# Mutations in an antibody Fv directed at toxin RelE2

Target, the toxin RelE2 from Pseudomonadota: MTVGIEVIWLPVAIEQLLSIIDHISGDNPVAAVELAQTIRAAADTLTRYPNRYRAGRINGTRELVVKPNYIIVYRVTDRVEILRVRHARRQHL

Starting antibody Fv: VH: QITLKESGPTLVKPTQTLTLTCTVSGFPSGGGVGNWIRQPPGKALEWLGVIYGFGMKAYNAAFMSRLTITKDNSKNQVVLTMNNMDPVDTATYYCARYRYDPGDYPKIYWGQGTLVTVSS VL: DIQMTQSPSSLSASVGDRVTITCKASQDIIFFLAWYQQKPGKAPKLLIYDISEKSTGVPDRFSGSGYGTDFTFTISSLQPEDIATYFCQQFYSYPQTFGQGTKLEIK

Structure prediction before any mutation:
Amino acid sequence: MTVGIEVIWLPVAIEQLLSIIDHISGDNPVAAVELAQTIRAAADTLTRYPNRYRAGRINGTRELVVKPNYIIVYRVTDRVEILRVRHARRQHL
Amino acid sequence: QITLKESGPTLVKPTQTLTLTCTVSGFPSGGGVGNWIRQPPGKALEWLGVIYGFGMKAYNAAFMSRLTITKDNSKNQVVLTMNNMDPVDTATYYCARYRYDPGDYPKIYWGQGTLVTVSS
Amino acid sequence: DIQMTQSPSSLSASVGDRVTITCKASQDIIFFLAWYQQKPGKAPKLLIYDISEKSTGVPDRFSGSGYGTDFTFTISSLQPEDIATYFCQQFYSYPQTFGQGTKLEIK
């Protein structure tokens, strides 16, 4: 029996994480590394708590808020799929 | 202003190695992140592979045995190398790069493309 | 690999007509579907991202819908400048894959 559910990152989510890190590292490379580590650690918690966080805006998805400004959008099936990493401040309808 | 431009030979003989260079300008941060995509005449686009800013790569398994993607950060270049070219590899070759700004929709930038003809 | 099956392969319509193109994925791709326009001799141009989100500068007559495996692209009132080939693309997993395209001509 596995202790936790597998967490996988989709290509778009990897590219979005890399883009966020690139955006910050021009001014503050230490903060960029710390944010990347924080986002990865938050995603890793989903191995044990896949259904703990709020329902997402898109049906069938969930949202994990990482710091006030970042959101991990994911889906739970037989595994956790990280679909998107996005900034929370943008208005999106 | 982000621009991408493919450069390299337009005619290659069968069995030769193709080397194409994508020069990227206008990106604010380093690391050649780039996709290579080709389009045979009159056919669908085929994704070949990608290299990320940290040097991670992903290749289409159909081409993996003869395909290498590398980068040169000092020149802002992403380089495609494809061994053992065959006439079926005749295509327009594009480089492309996604940009995901925080809080914005994705943008994709394409080069103009370069036609590579493989024939004797 | 995820196969993208696009139909029809070609289409001829009059200015002002409503045009519909469909795309079917061989497995669930959720919302990771884009539509491109490609004119002869030019690189593809992204029209629609995430099924229904229009890229900057894309006219209102272009729209997309669907979810999961079945997707639809619509031009509500065809214009002469819309002569092009249209492709769907999945970006759910590597390798990214494209539909065979629909060549749109105007009578």

Binder residues carry the prefix H: (heavy chain) or L: (light chain), and target residues carry none. Numbering is sequential along each chain rather than by an antibody scheme. All structures and changes in binding were predicted, not measured.

The site comprised a helical stretch from Pro11 to Asp22, the preceding Leu10, and a neighbouring surface of strands and loops bearing Ile58, Arg75, Glu81, Leu83 and Arg84. In the starting design, the heavy chain lay along the helix and reached His87 and Arg90 with CDR-H3. The light chain covered the nonpolar Leu10, Pro11, Val12, Ile58 and Leu83, and formed salt bridges to Arg75 and Arg84. Each step was applied to the working design, the best one up to that point, and compared with it.

(1) After H:Y52F, the modelled interface was plausibly as stable as before, and the mutation was not kept. Phenylalanine at this CDR-H2 position rested against Glu15 and Leu18 as tyrosine had, while H:Phe54 picked up a contact with Ile21. The tyrosine hydroxyl therefore appeared to contribute little.

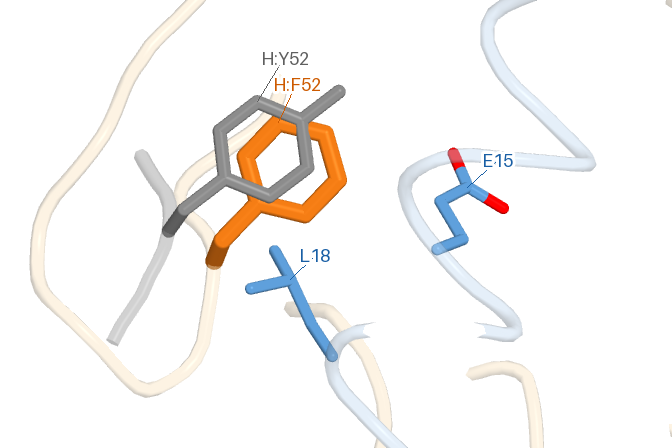
H:Y52F beside Glu15 and Leu18, with the old side chain in gray, the new one in orange and target residues in blue. Dashes in these pictures mark polar contacts in a single prediction; the text follows the consensus of the predictions, so the two can differ.

(2) The predicted outcome of L:D28Q, L:F32K and L:Y94F was a less stable complex, and the set was dropped. L:Asp28 had paired with Arg75, L:Phe32 had covered Leu10, Val12 and Leu83, and L:Tyr94 had lain against Pro11. The variant could not be placed reliably, so its contacts were unknown. Neutralizing a salt bridge partner and bringing lysine into a nonpolar patch were both plausible costs, but neither was tested alone.

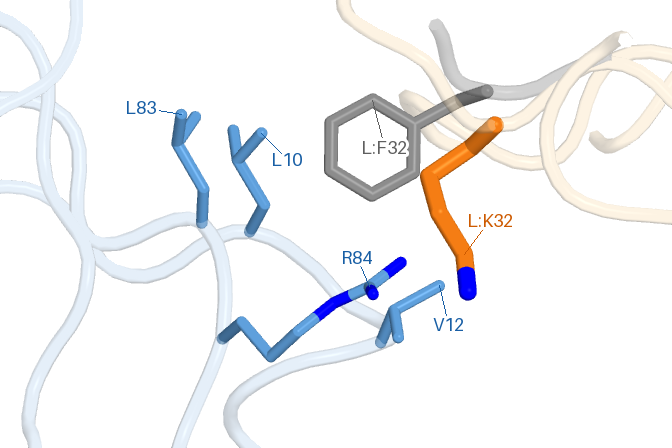
L:F32K laid onto the earlier design's pose, with Leu10, Val12, Leu83 and Arg84.

(3) For the H:V33A variant, the predicted strength of binding grew, and it became the working design. Valine at this CDR-H1 position had made no consistent contact with the target, and alanine only grazed Glu15. The contacts did not explain the gain, although a smaller side chain may have let the surrounding loops settle more easily against the helix.

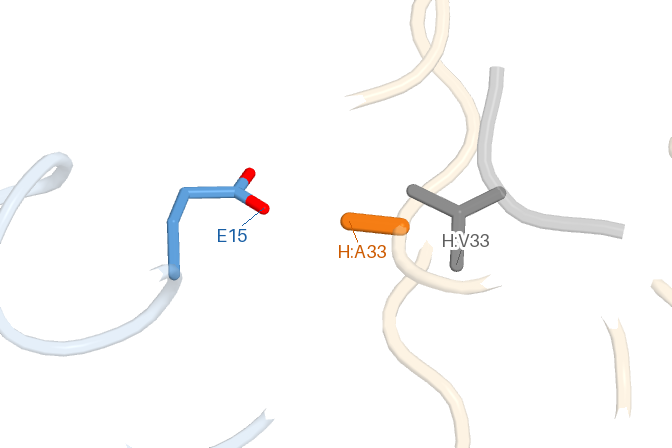
H:V33A with Glu15.

(4) The H:F54W variant's computed grip on the target was looser than before, so phenylalanine stayed. Tryptophan preserved this CDR-H2 residue's contact with Leu18 and added a hydrogen bond to Asp22, but the binder shifted. Hydrogen bonds appeared from the H:Gly31 backbone to Asp22 and from H:Arg99 to His23, and H:Tyr100 left Gln16 and met Arg86. Meanwhile H:Tyr52 lost Leu18 and L:Phe91 lost Val12. The larger ring seemed to gain polar contacts at the expense of the overall fit along the helix.

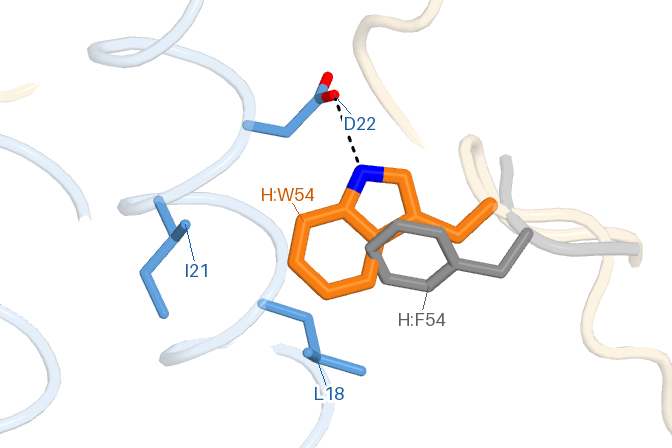
H:F54W with Leu18, Ile21 and Asp22, the old binder laid onto the new pose.

(5) Against the working design, L:Q96F was predicted to give a better binder, and it was carried forward with H:V33A. Glutamine in CDR-L3 had not engaged the target steadily, whereas phenylalanine sat against Pro11. Elsewhere, L:Tyr92 gained a hydrogen bond to Arg79 and L:Phe91 drew back from Val12. Aromatic rings pair well with the ring of proline, so the added cover at the start of the helix probably accounted for the improvement.

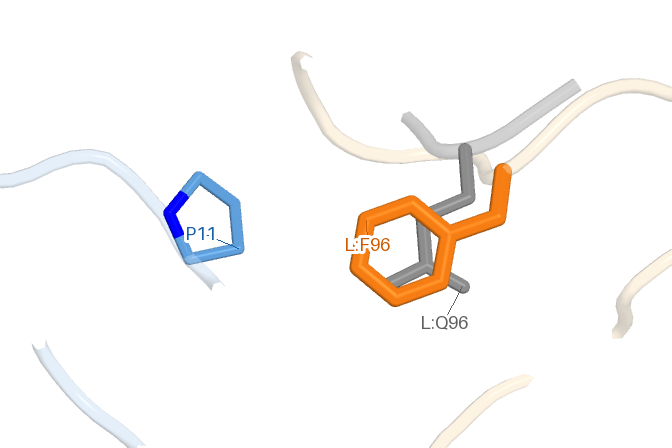
L:Q96F with Pro11.

(6) After H:Y100V, H:D104G and H:Y105E, the interface was predicted to be about as stable as before, and these CDR-H3 mutations were not adopted. In the working design, H:Tyr100 spanned Val12, Glu15 and Gln16; valine retained only Gln16 and bonded to Ser19 through its backbone. H:Asp104 had brushed His92 and H:Tyr105 had both leaned on it and hydrogen-bonded to it, but neither replacement engaged the target. H:Tyr52 took over from H:Met56 at Ile14, and L:Tyr92 exchanged its bond to Arg79 for one to Arg75. The lost contacts were apparently either minor or compensated.

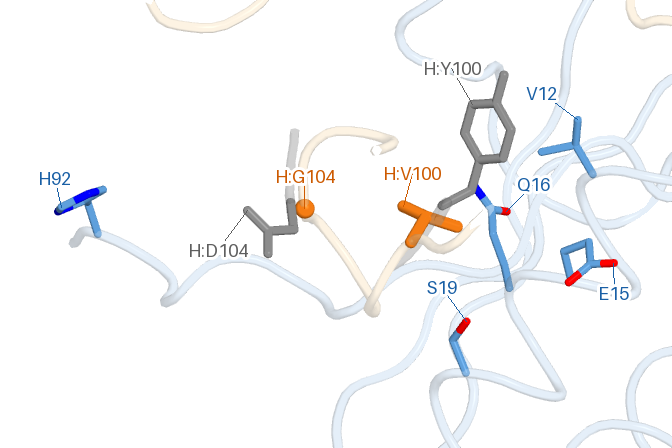
H:Y100V and H:D104G with Val12, Glu15, Gln16, Ser19 and His92.

(7) The computed outcome of H:D101G was an essentially unchanged complex stability, and aspartate was retained. Its hydrogen bond from CDR-H3 to Ser19 gave way to a glancing contact, and H:Tyr105 no longer rested on His92. The bond was probably worth little, as is common where water can satisfy the same polar groups.

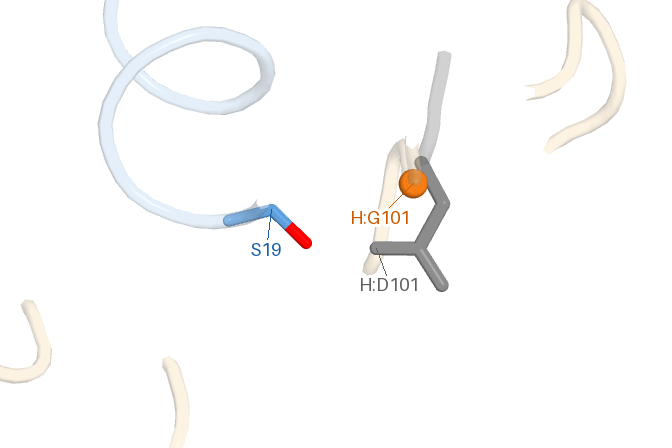
H:D101G with Ser19.

(8) For the variant with H:Y100I, L:D50E and L:Y92W, the predicted strength of binding shrank sharply, and it was discarded. Beforehand, H:Tyr100 had lain along the helix, L:Asp50 in CDR-L2 had paired with Arg84, and L:Tyr92 in CDR-L3 had touched Leu10 and hydrogen-bonded to Arg79 and Glu81. No dependable arrangement emerged for the variant. Since valine at H:100 had been tolerated within step 6, the light-chain mutations were the likelier causes. Glutamate would hold its charge farther out, and tryptophan would add bulk while removing the tyrosine hydroxyl.

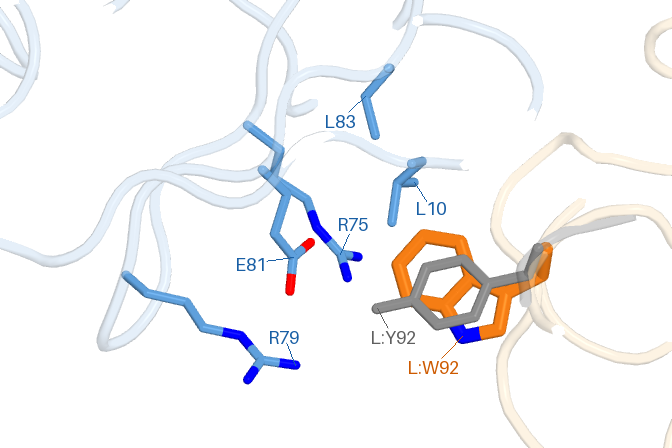
L:Y92W with Leu10, Arg75, Arg79, Glu81 and Leu83.

(9) With H:P102K, L:I30E and L:F91E, the expected grip on the target was far looser, and the working design stood. H:Pro102 had nestled against Gln16, Ile20 and Arg86, L:Ile30 had contacted Arg75 and Leu83, and L:Phe91 had just reached Val12. The variant's position was too uncertain to assign new contacts. Each mutation put a charge where a nonpolar side chain had been, so the cost of shielding charges from water was a plausible explanation. Lysine might also have been repelled by Arg86.

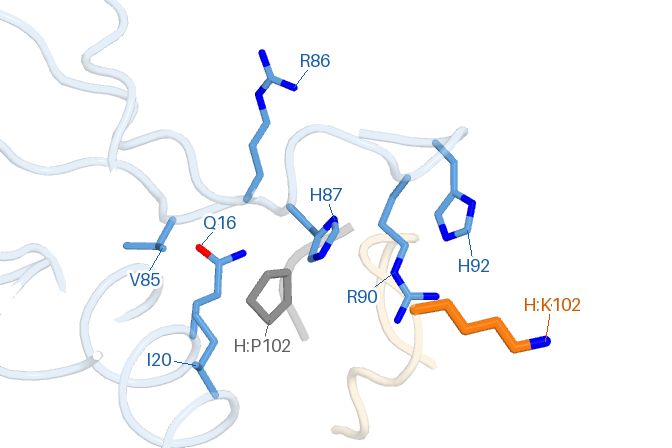
H:P102K laid onto the earlier design's pose, with Gln16, Ile20, Val85, Arg86, His87, Arg90 and His92.

(10) Against the working design, L:I30V was predicted to leave binding much the same and was not kept. Valine in CDR-L1 met Arg75 and Leu83 just as isoleucine had, while H:Tyr105 came away from His92. The extra methyl group of isoleucine seemed dispensable so long as a branched nonpolar side chain remained.

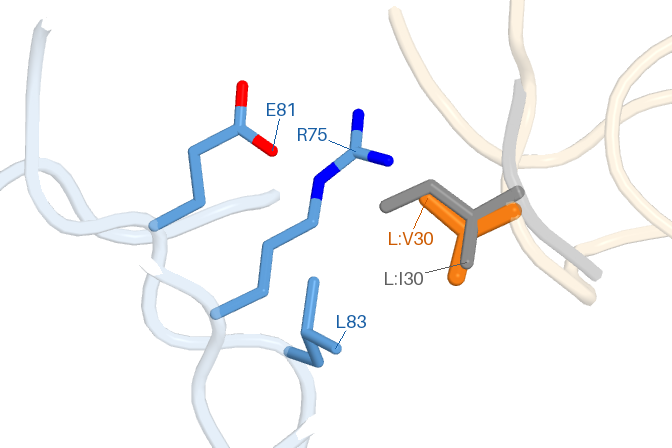
L:I30V with Arg75, Glu81 and Leu83.

(11) After L:F31Y, the modelled interface was plausibly no more or less stable, and phenylalanine remained. Either ring at this CDR-L1 position lay across Ile58, Leu83 and Arg84, and the H:Tyr105 packing on His92 again lapsed. An aromatic face suits both aliphatic side chains and the flat end of an arginine, and the added hydroxyl appeared neither to help nor to obstruct.

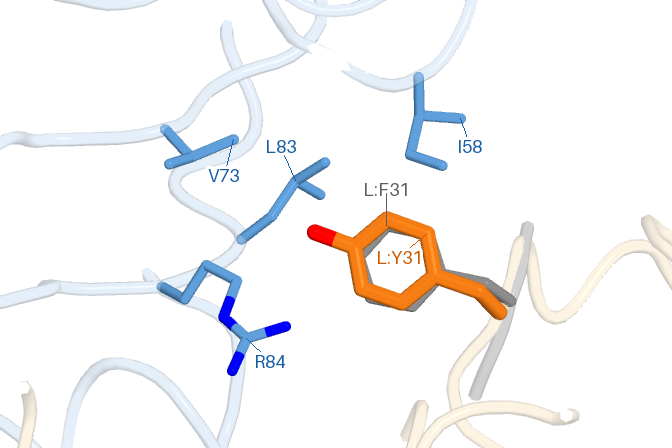
L:F31Y with Ile58, Val73, Leu83 and Arg84.

(12) The predicted outcome of H:Y98R, L:D50Y and L:Y92W was a strongly destabilized complex, and the set was rejected. H:Tyr98 in CDR-H3 had only skimmed Glu15, whereas L:Asp50 had held Arg84 and L:Tyr92 had engaged Leu10, Arg79 and Glu81. The variant had no well-defined binding mode, though tyrosine at L:50 could not have preserved the salt bridge. As in step 8, a large loss accompanied joint mutation of L:Asp50 and L:Tyr92. This suggested that at least one of them mattered, without showing which.

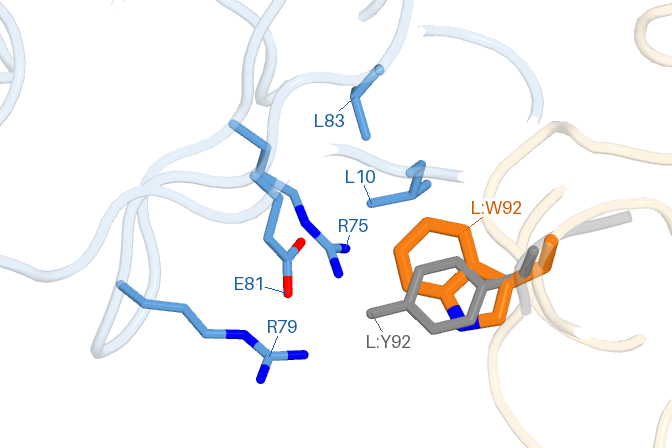
L:Y92W with Leu10, Arg75, Arg79, Glu81 and Leu83.

(13) For the variant with H:G31N, H:Y100F and H:D104H, the computed strength of binding persisted, and none of the mutations was carried forward. Glycine in CDR-H1 had scarcely reached Asp22, while asparagine lay against it and formed a hydrogen bond. H:Phe100 reproduced the tyrosine's contacts with Val12, Glu15 and Gln16, implying that the ring supplied them. H:His104 gave up the faint contact with His92, and L:Tyr92 lost its bond to Arg79. Any benefit at Asp22 was presumably small or offset.

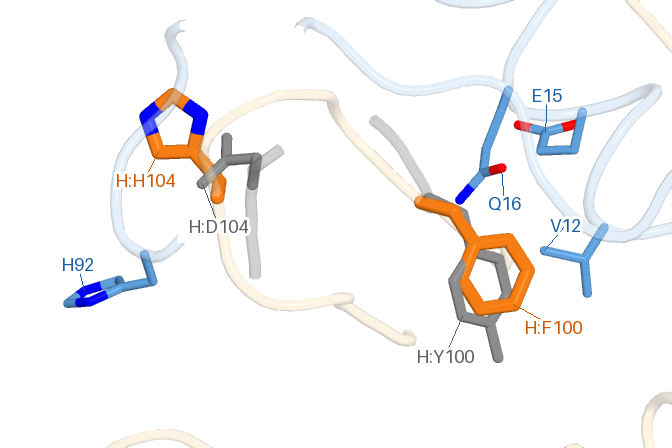
H:Y100F and H:D104H with Val12, Glu15, Gln16 and His92.

(14) The H:P102Q variant's predicted grip was no tighter or looser than before, so proline stayed. Its packing against Gln16, Ile20 and Arg86 was replaced by a backbone-to-backbone hydrogen bond with His87 and a contact with Arg90. The H:Tyr100 backbone also bonded to Ser19, while L:Tyr92 released Arg79. The tip of CDR-H3 seemed able to adopt alternative arrangements of similar value.

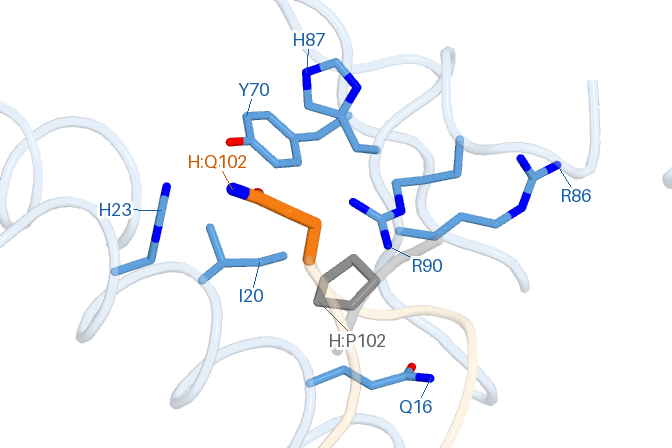
H:P102Q with Gln16, Ile20, His23, Tyr70, Arg86, His87 and Arg90.

(15) Against the working design, H:F54L, H:Y105T and L:I30W were predicted to give a poorer binder and were dropped. Leucine hardly reached Leu18, which H:Phe54 had covered, and threonine lost the hold of H:Tyr105 on His92. L:Trp30 kept Arg75 and Leu83 and extended to Gly60 and Thr61. L:Phe91 regained Val12, and L:Tyr92 lost its bond to Arg79. Because H:Tyr105 had been replaced without net cost in step 6, thinner cover of Leu18 or excess bulk at L:30 was the more probable cause.

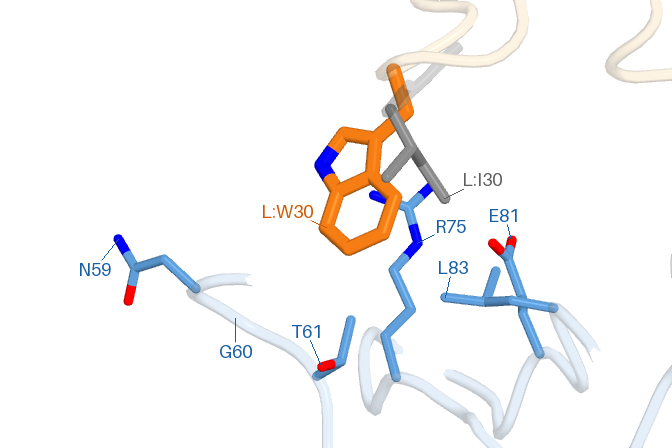
L:I30W with Asn59, Gly60, Thr61, Arg75, Glu81 and Leu83.

(16) After H:P102L, H:G103D and L:I30V, the interface was expected to be about as stable as before, and the working design stood. H:Leu102 kept proline's contact with Ile20 but traded Gln16 and Arg86 for His87. H:Asp103 formed a salt bridge with Arg89 in place of glycine's backbone bond to His92, and H:Tyr105 also slipped off His92. L:Val30 again preserved the contacts with Arg75 and Leu83. The new charge pair brought no evident net gain, perhaps because it was exposed to solvent.

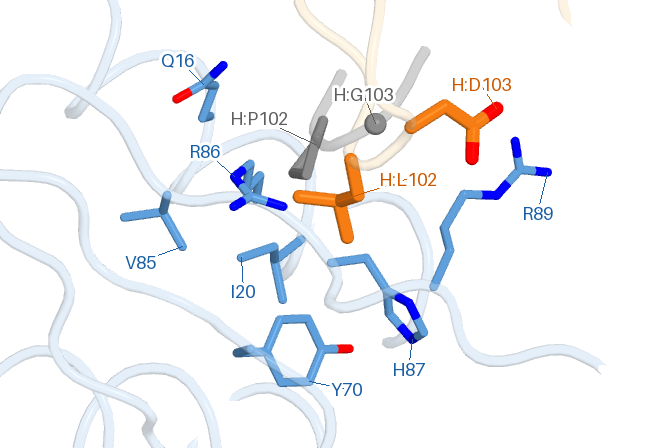
H:P102L and H:G103D with Gln16, Ile20, Tyr70, Val85, Arg86, His87 and Arg89.

(17) The modelled outcome of H:G103D alone was a complex of similar stability, and glycine was retained. This time aspartate formed no salt bridge; it rested on His87, and its backbone bonded to Arg90 instead of His92. H:Pro102 gained a contact with Tyr70 and a backbone bond with His87, while H:Tyr105 lost its packing on His92 and L:Tyr92 its bond to Arg79. The change of partners from step 16 suggested that this basic end of the target offered no fixed site for the acid.

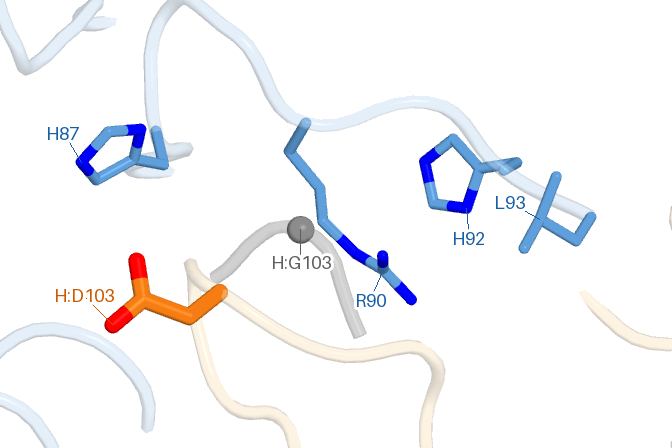
H:G103D with His87, Arg90, His92 and Leu93.

(18) For the variant with H:Y52L, H:G53Q and L:F91Y, the predicted strength of binding grew, and all three mutations were kept. H:Leu52 maintained the tyrosine's contacts with Glu15 and Leu18. Beside it in CDR-H2, where glycine had made no lasting contact, H:Gln53 lay against Asp22 and hydrogen-bonded to it. In CDR-L3, L:Tyr91 settled onto Val12, which phenylalanine had only grazed, while H:Tyr105 ceased to rest on His92. An amide donor for Asp22 and closer packing on Val12 could both have helped, but no variant separated their effects.

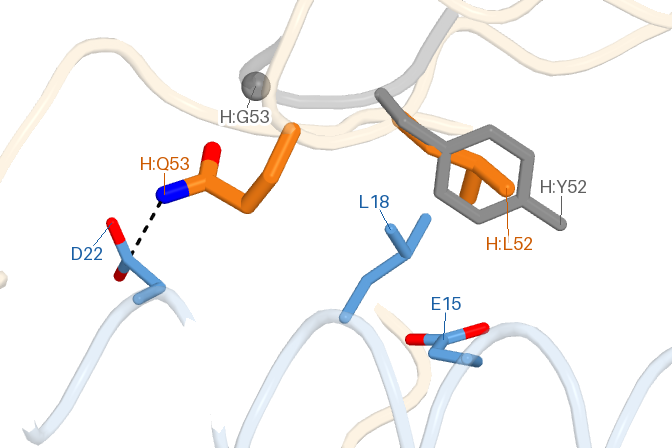
H:Y52L and H:G53Q with Glu15, Leu18 and Asp22.

The best design overall came from step 18 and combined H:V33A, H:Y52L, H:G53Q, L:F91Y and L:Q96F. It was predicted to bind far better than the starting design, and its interface was modelled with confidence.

Final design: VH: QITLKESGPTLVKPTQTLTLTCTVSGFPSGGGAGNWIRQPPGKALEWLGVILQFGMKAYNAAFMSRLTITKDNSKNQVVLTMNNMDPVDTATYYCARYRYDPGDYPKIYWGQGTLVTVSS VL: DIQMTQSPSSLSASVGDRVTITCKASQDIIFFLAWYQQKPGKAPKLLIYDISEKSTGVPDRFSGSGYGTDFTFTISSLQPEDIATYFCQQYYSYPFTFGQGTKLEIK

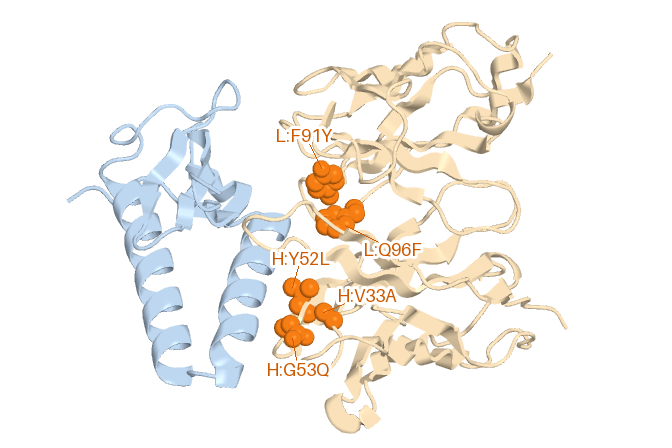
The whole final complex, with the target in pale blue, the binder in pale orange and side chains that differ from the start as orange spheres.

Taken together, the predictions favored aromatic cover of the target's nonpolar patch by the light chain. L:Phe32 lay over Leu10, Val12 and Leu83, L:Tyr91 over Val12, and L:Tyr94 and L:Phe96 over Pro11. Phenylalanine or tyrosine served at L:31, and isoleucine or valine at L:30. Around this patch, the favored designs retained short acids at L:28 and L:50 for Arg75 and Arg84, and tyrosine at L:92 for Arg79 and Glu81, although these positions were only mutated in combinations. The framework residue L:Tyr67 also bonded to the backbone of Asn59.

In the heavy chain, the predictions favored a small alanine at H:33, leucine or an aromatic ring at H:52, and phenylalanine at H:54 against Leu18 and Ile21. Neutral hydrogen-bonding side chains, H:Ser29 and H:Gln53, met Asp22. H:Tyr100 and H:Pro102 contributed packing, but positions H:100 to H:105 accepted several substitutions with no net change, and new polar contacts there brought no evident gain.

The predictions disfavored tryptophan at H:54. With less certainty about the individual causes, they also disfavored shrinking H:54 while enlarging L:30, replacing L:Asp50 and L:Tyr92 together, and introducing charges at the nonpolar positions L:30, L:32, L:91 and H:102.